Interviewer: What is the target, and where does the binder sit?

Designer: It is proteasome assembly chaperone 3 from Baetidae, possibly just one domain of it. The binder, a nanobody, is modelled against a set of strands and their neighbouring loops. All structures and binding effects here are computed, not measured.

Interviewer: The target sequence is: MIGRGKLSSRTTADVKLNSIMIDDSIEPTTVNKPTKKQENGVIFSKPINGLHTDFFINSYTDRYFIIITQTGSIGTLLSVEKDTTRVEKEVAEVYTIKVLLGKDEEDVHTAARFLAGQLDLPKPILFSFCVKDLGINVLKSILQTLKEHLN

The starting nanobody is: QVQLVESGGGSVQAGGSLRLSCAASGSISSIALMGWFRQAPGKEREGVAALEPGGGLTYYANSVKGRFTVSLDNAKNTVYLQMNSLKPEDTALYYCAALTVSDGGTGGGDPKLYWGQGTQVTVSA

With each chain numbered sequentially, does E52L+S102G+D110E in the binder weaken or strengthen its grip?

Designer: It strengthens the predicted grip, and this becomes the parent sequence. In CDR3, D110 lies near the target's E81, a like charge, whereas the longer E110 forms a salt bridge with the target's K98. In CDR2, L52 keeps the contact with target F56 without bringing a charge to that ring. G102 gives up serine's hydrogen bond to target D62. The binder resettles, and its Y59 gains target T69. Better charge pairing plausibly helps, but no mutation is isolated.

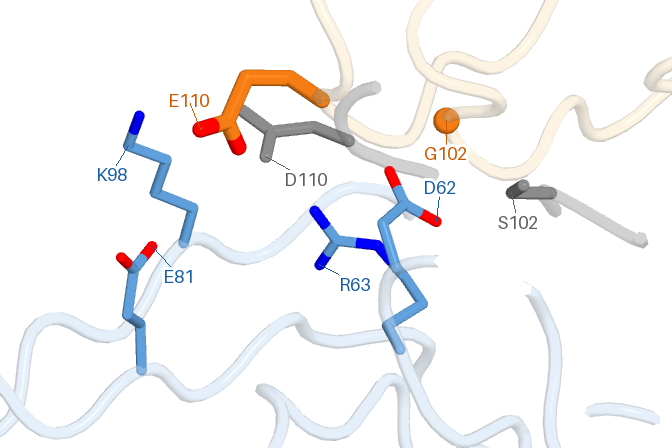
D110E and S102G near target D62, R63, E81 and K98, with old side chains gray, new ones orange and target residues blue. Here and below, any dashes link polar atoms that lie close in one sampled model; a bond that most other predictions lack is treated as absent in the text.

Interviewer: What is the net effect of L99V?

Designer: No net effect is predicted, so the parent stays. In CDR3, leucine touches the target's F65, L77 and L126, while the shorter valine keeps only L77. Binder L52 picks up target I67 as the pose adjusts, which may compensate.

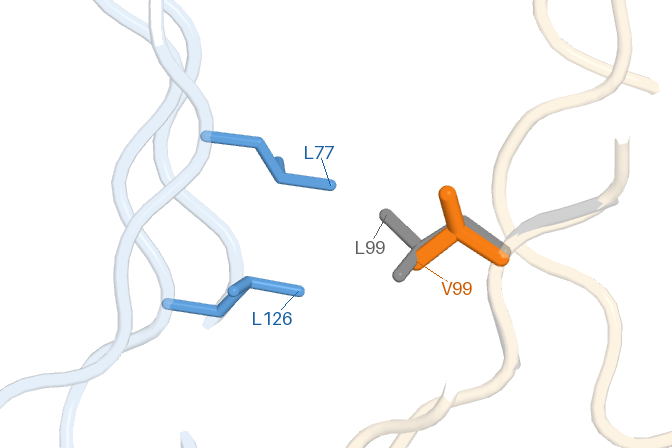
L99V beside target L77 and L126, with the old binder overlaid on the new pose.

Interviewer: How does Y59D+G102R+P111L look?

Designer: Very poor: predicted binding deteriorates sharply, with no reliable pose. In the parent, CDR2's Y59 lies across target I67, T69, G72 and S73, G102 grazes D62, and CDR3's P111 meets R63 and L126. Replacing a broad ring with a small charged group seems costly, though either CDR3 mutation could contribute.

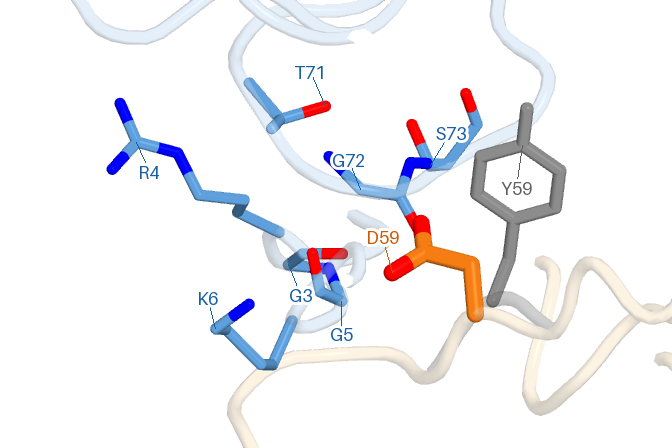
Y59D, overlaid on the parent's pose, near target K6, T71, G72 and S73.

Interviewer: What affinity change is expected for G104Q+L113K?

Designer: None to speak of is expected, and the parent stays. In CDR3, Q104 only brushes target D62 and R63. K113 loses leucine's contact with target L101 and just grazes L100. CDR2 rearranges too: binder L52 trades target F56 for I74, and binder L57 trades I43 for I67 and G72. These gains and losses may cancel.

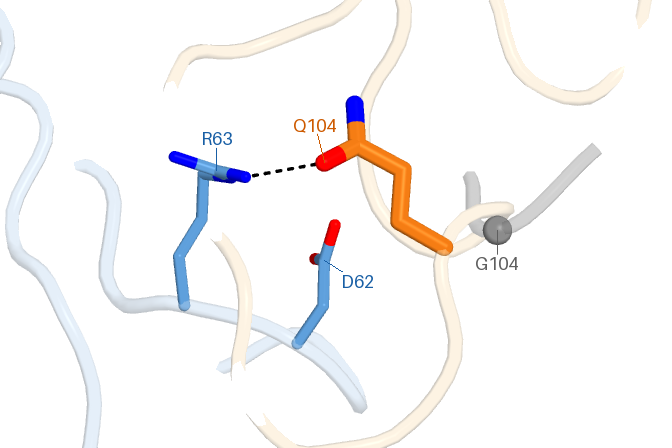
G104Q beside target D62 and R63.

Interviewer: Does I28T+V101L strengthen binding?

Designer: Yes, predicted binding strengthens, and both mutations enter the parent sequence. In CDR3, V101 touches the target's Y60 and R63. Leucine reaches further, meeting Y60 and F65 in a shifted pose. Position 28 in CDR1 has no lasting contact before or after, so I suspect the better hydrophobic fit at 101, though it isn't tested alone.

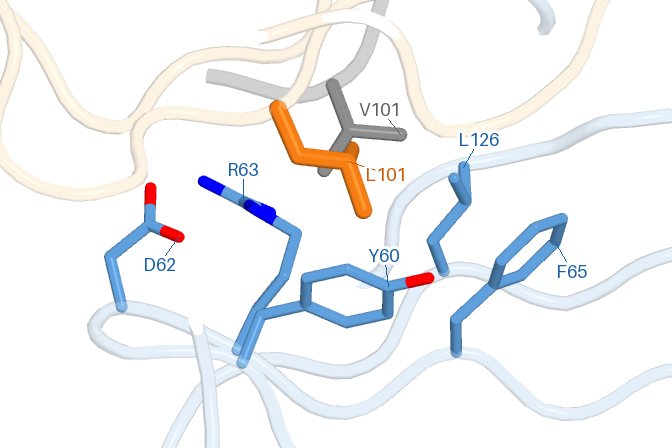
V101L among target Y60, D62, R63, F65 and L126.

Interviewer: Does I31L+L101G tighten or loosen the grip?

Designer: It loosens the predicted grip greatly, leaving no dependable pose. Binder I31, in CDR1, has no regular target contact in the parent. Glycine at 101 removes the side chain lying against target Y60 and F65 and makes the loop more flexible, so it is the likelier cause.

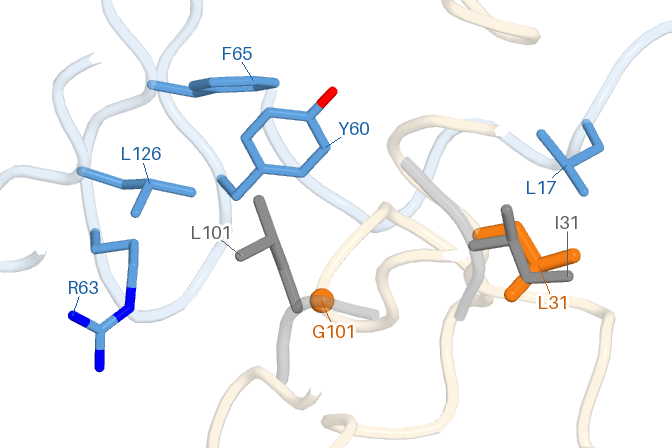
L101G and I31L, overlaid on the parent's pose, near target Y60, R63, F65 and L126.

Interviewer: What is the net effect of P111D+L113A?

Designer: A large predicted loss, with no convincing placement of the binder. In the parent, P111 rests against target R63, and L113 against target L101. Aspartate might seem a partner for arginine, but it lacks the ring that constrains the loop, while alanine shortens a hydrophobic contact. The earlier tolerance of L113K points tentatively toward the proline.

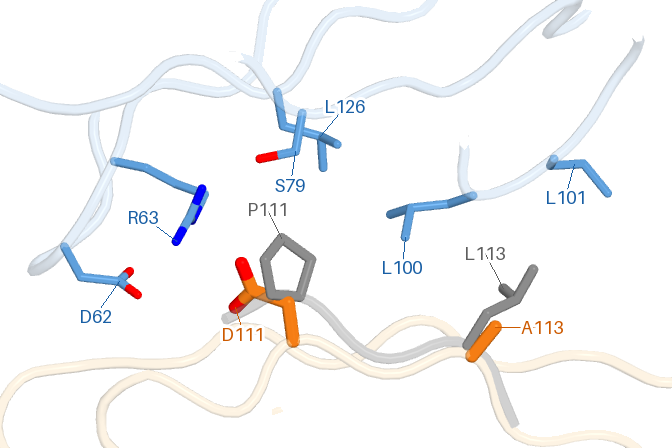
P111D and L113A, overlaid on the parent's pose, near target R63, L100, L101 and L126.

Interviewer: How does S29V+G102H look?

Designer: Much worse for predicted binding. Position 29 in CDR1 makes no steady contact either way. H102 skims target Y60, T61 and D62, where glycine skims only D62. The binder moves, and its K65 loses a hydrogen bond to the backbone of target T71. These contacts don't really explain so large a drop.

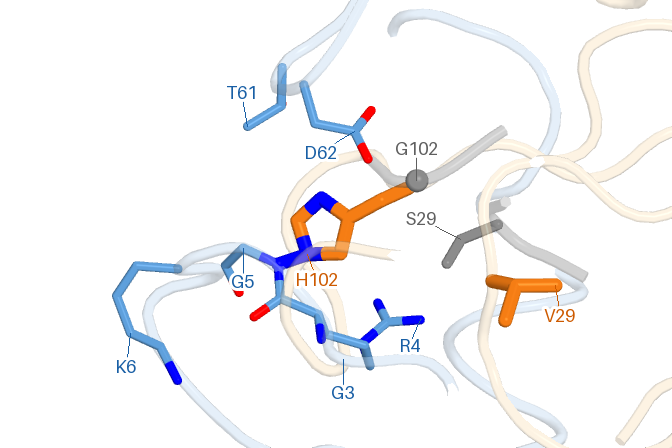
G102H and S29V, with the old binder overlaid on the new pose, and target K6, T61 and D62.

Interviewer: What affinity change is expected for Y59W?

Designer: A decrease is predicted, so tyrosine stays. Tryptophan keeps the contacts with target I67, G72, S73 and I74 but loses T69. The binder also shifts, and its framework E44 loses a salt bridge with target K103. The larger ring apparently fits less well, at a cost elsewhere in the interface.

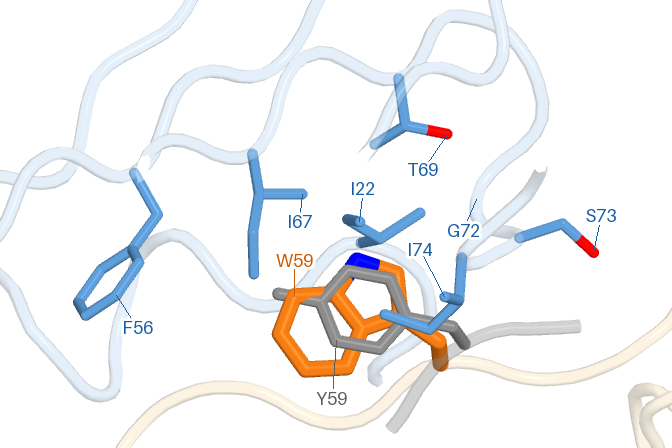
Y59W among target I67, T69, G72, S73 and I74.

Interviewer: Does A32Y+L52F+G102P strengthen binding?

Designer: No, predicted binding is far weaker, and no pose is trustworthy. In the parent, CDR1's A32 meets target Y60, L52 meets F56 and I67, and G102 lightly touches D62. The new rings may crowd the strands, or proline may distort CDR3. I can't separate these possibilities.

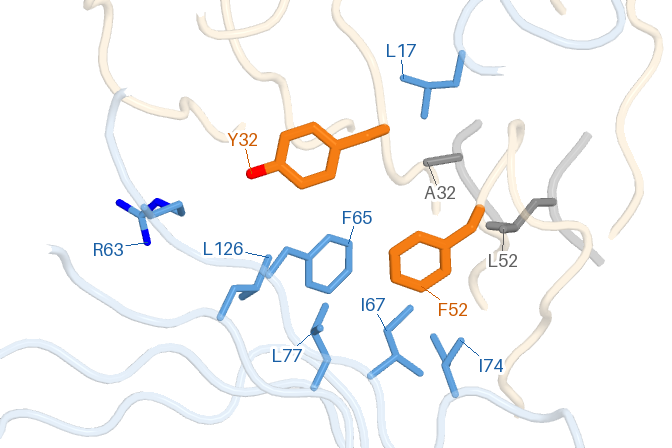
L52F and A32Y near target R63, F65, I67 and I74.

Interviewer: Does G55Q weaken or strengthen the grip?

Designer: It strengthens the predicted grip and joins the parent sequence. Glycine here in CDR2 has no steady contact. With the pose adjusted, glutamine hydrogen-bonds to the backbone of target N40 and lies against N40 and F56. Its length and amide tip seem suited to a spot where a loop backbone adjoins an aromatic ring. As the only mutation, it earns the credit.

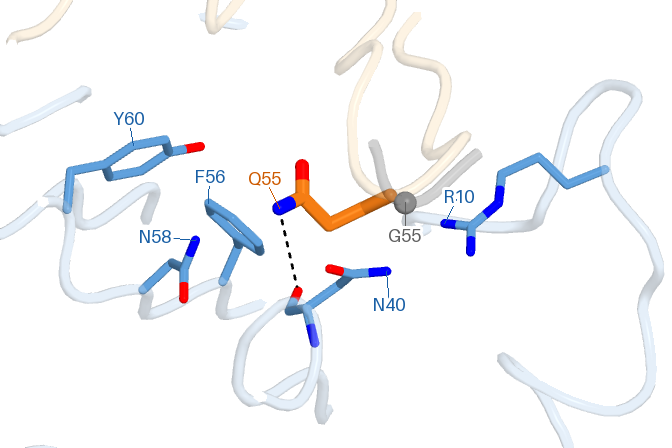
G55Q near target N40, F56, N58 and Y60, with the old binder overlaid on the new pose.

Interviewer: What is the net effect of A50I+G56W+L99F?

Designer: A heavy predicted loss, without a credible pose. In the parent, CDR2's A50 touches target I74, G56 has no lasting contact, and L99 meets F65 and L126. Every mutation adds bulk, so crowding is plausible, particularly where the side chains already reach the target.

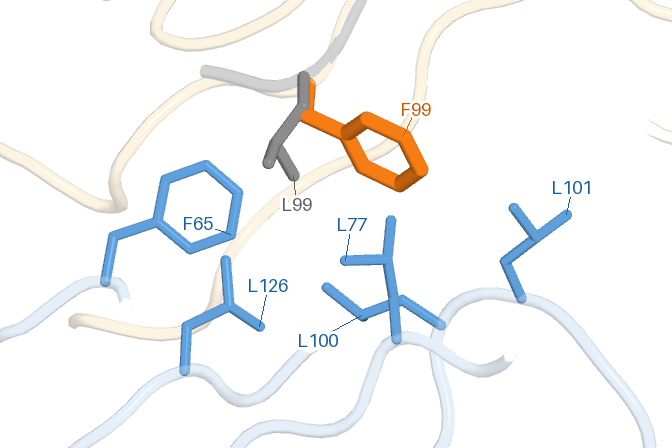
L99F, overlaid on the parent's pose, among target F65, L77, L100, L101 and L126.

Interviewer: How does L99G+G109E look?

Designer: Very unfavorable: predicted binding falls steeply, and the binder's position becomes uncertain. Glycine strips away the side chain touching target F65 and L126, going well beyond the tolerated valine. G109, also in CDR3, skirts target D62 and R63, so glutamate there could meet a like charge. Either might be responsible.

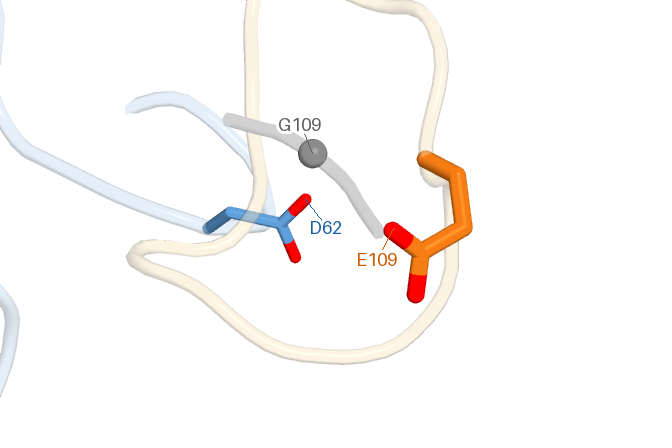
G109E, overlaid on the parent's pose, near target D62.

Interviewer: What affinity change is expected for L57F+G102L+L113I?

Designer: Essentially none is expected, so the parent remains. F57 keeps target I43 but loses F56, while I113 adds target L100 to L101. L102 only grazes D62, so size alone can't explain the earlier losses involving 102. The binder moves, giving up its E44 salt bridge to target K103 and its L52 contact with I67. It looks like an even trade.

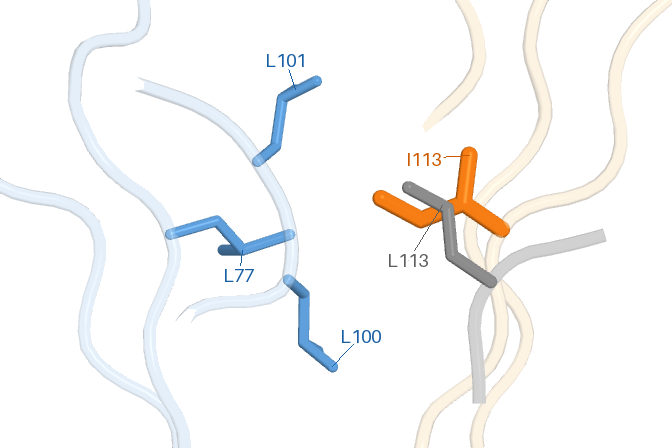
L113I beside target L77, L100 and L101.

Interviewer: Does G54I strengthen binding?

Designer: No, predicted binding stays about the same, and glycine is kept. This CDR2 position brushes target N40, and isoleucine adds only a glancing touch on target Y60 as the pose changes. It probably buries too little surface to matter.

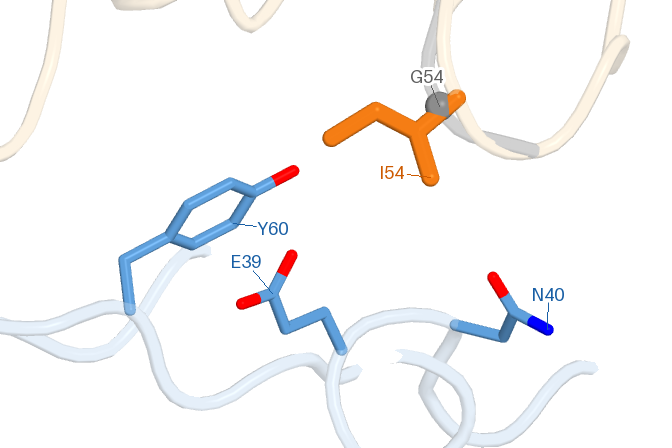
G54I near target E39, N40 and Y60.

Interviewer: Does A32I+K112Y tighten or loosen the grip?

Designer: Neither, the predicted grip is essentially unchanged, and the parent stays. I32 extends alanine's contact with target Y60 to F65, but the pose shifts and binder L101 loses target F65 and L126. The binder's side chains may be competing for one patch. Position 112 in CDR3 has no steady contact either way.

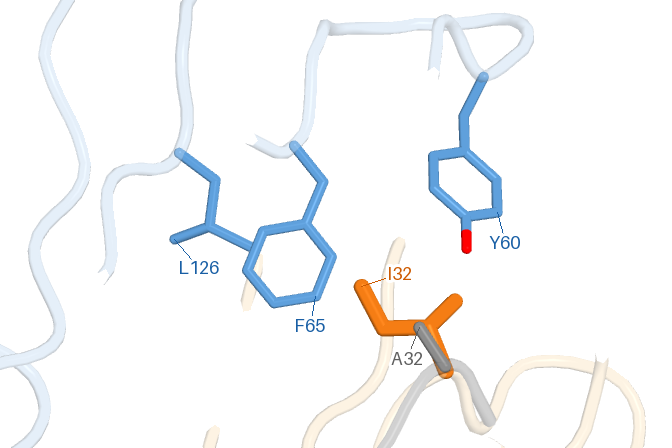
A32I beside target Y60, F65 and L126.

Interviewer: What is the net effect of A50G+L99I+L101N?

Designer: A large loss in predicted binding, with no pose to rely on. In the parent, A50 touches target I74, L99 meets F65 and L126, and binder L101 spans target Y60, R63, F65 and L126. Polar asparagine seems ill suited to that largely hydrophobic patch, though losing alanine's methyl group or changing the branching at 99 could also matter.

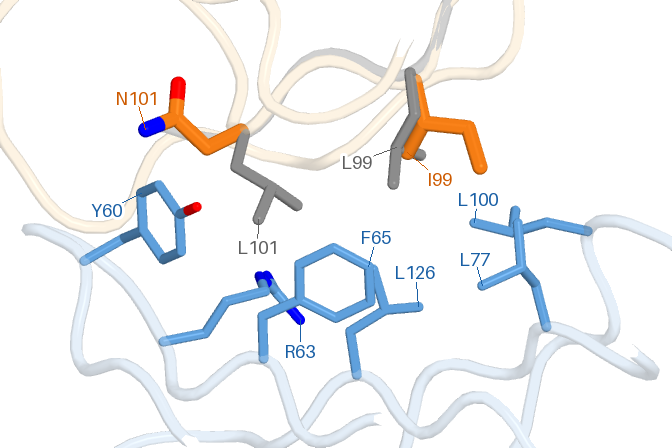
L101N and L99I, overlaid on the parent's pose, among target Y60, R63, F65, L77 and L126.

Interviewer: How does K112Y look by itself?

Designer: Unremarkable, with predicted binding unchanged, so lysine stays. The pose moves, but neither side chain settles against the target, which probably explains the indifference.

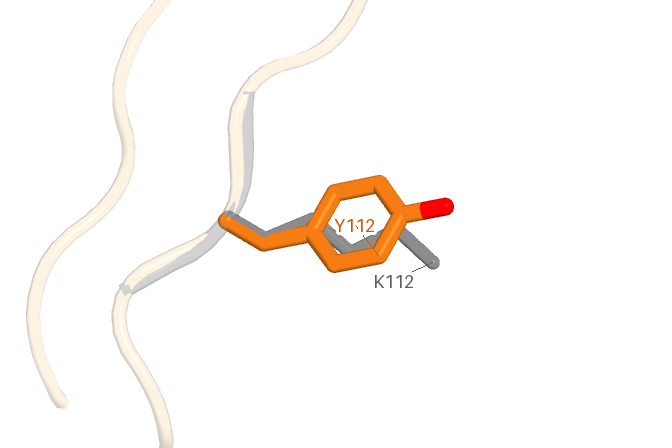
K112Y, with the old binder overlaid on the new pose and no target residue close enough to draw.

Interviewer: Which design comes out best overall?

Designer: The one carrying I28T+E52L+G55Q+V101L+S102G+D110E. It is predicted to bind far better than the start, with a confidently modelled interface.

Its sequence is: QVQLVESGGGSVQAGGSLRLSCAASGSTSSIALMGWFRQAPGKEREGVAALLPGQGLTYYANSVKGRFTVSLDNAKNTVYLQMNSLKPEDTALYYCAALTLGDGGTGGGEPKLYWGQGTQVTVSA

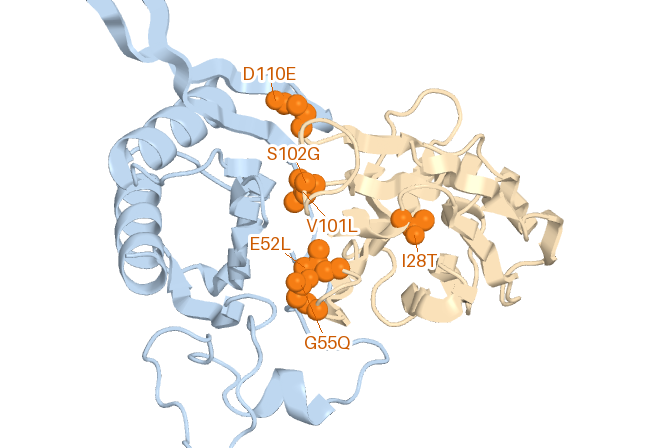
The final complex, with the target pale blue, the binder pale orange and side chains that differ from the start as orange spheres.

Interviewer: So what does this target want from a binder?

Designer: The predictions favor moderately sized hydrophobic side chains over its strands. In CDR3, that means leucines at binder 99 and 101 against target F65 and L126, though valine is tolerated at 99, and proline at 111 beside target R63. In CDR2, they favor alanine at 50 by target I74, leucines at 52 and 57 around F56, and tyrosine at 59 across I67, T69, G72 and I74. Binder F37, L113 and W115 cover target L101, with some latitude at 113.

Around that core, they favor polar partners: binder Q55 for the backbone of target N40, E110 for K98, and E44 for K103. Binder T58 and Y60 also hydrogen-bond to the backbone of target K6 and G72. Of the mutations retained, only G55Q shows its benefit alone.

The predictions argue against tryptophan at binder 59. Less certainly, because these mutations come in combinations, they disfavor glycine at 99 or 101, polar replacements at 59, 101 or 111, and adding several bulky residues to the core at once. Extra hydrophobic surface at 54 or 112, where the binder makes little or no contact, brings no predicted gain.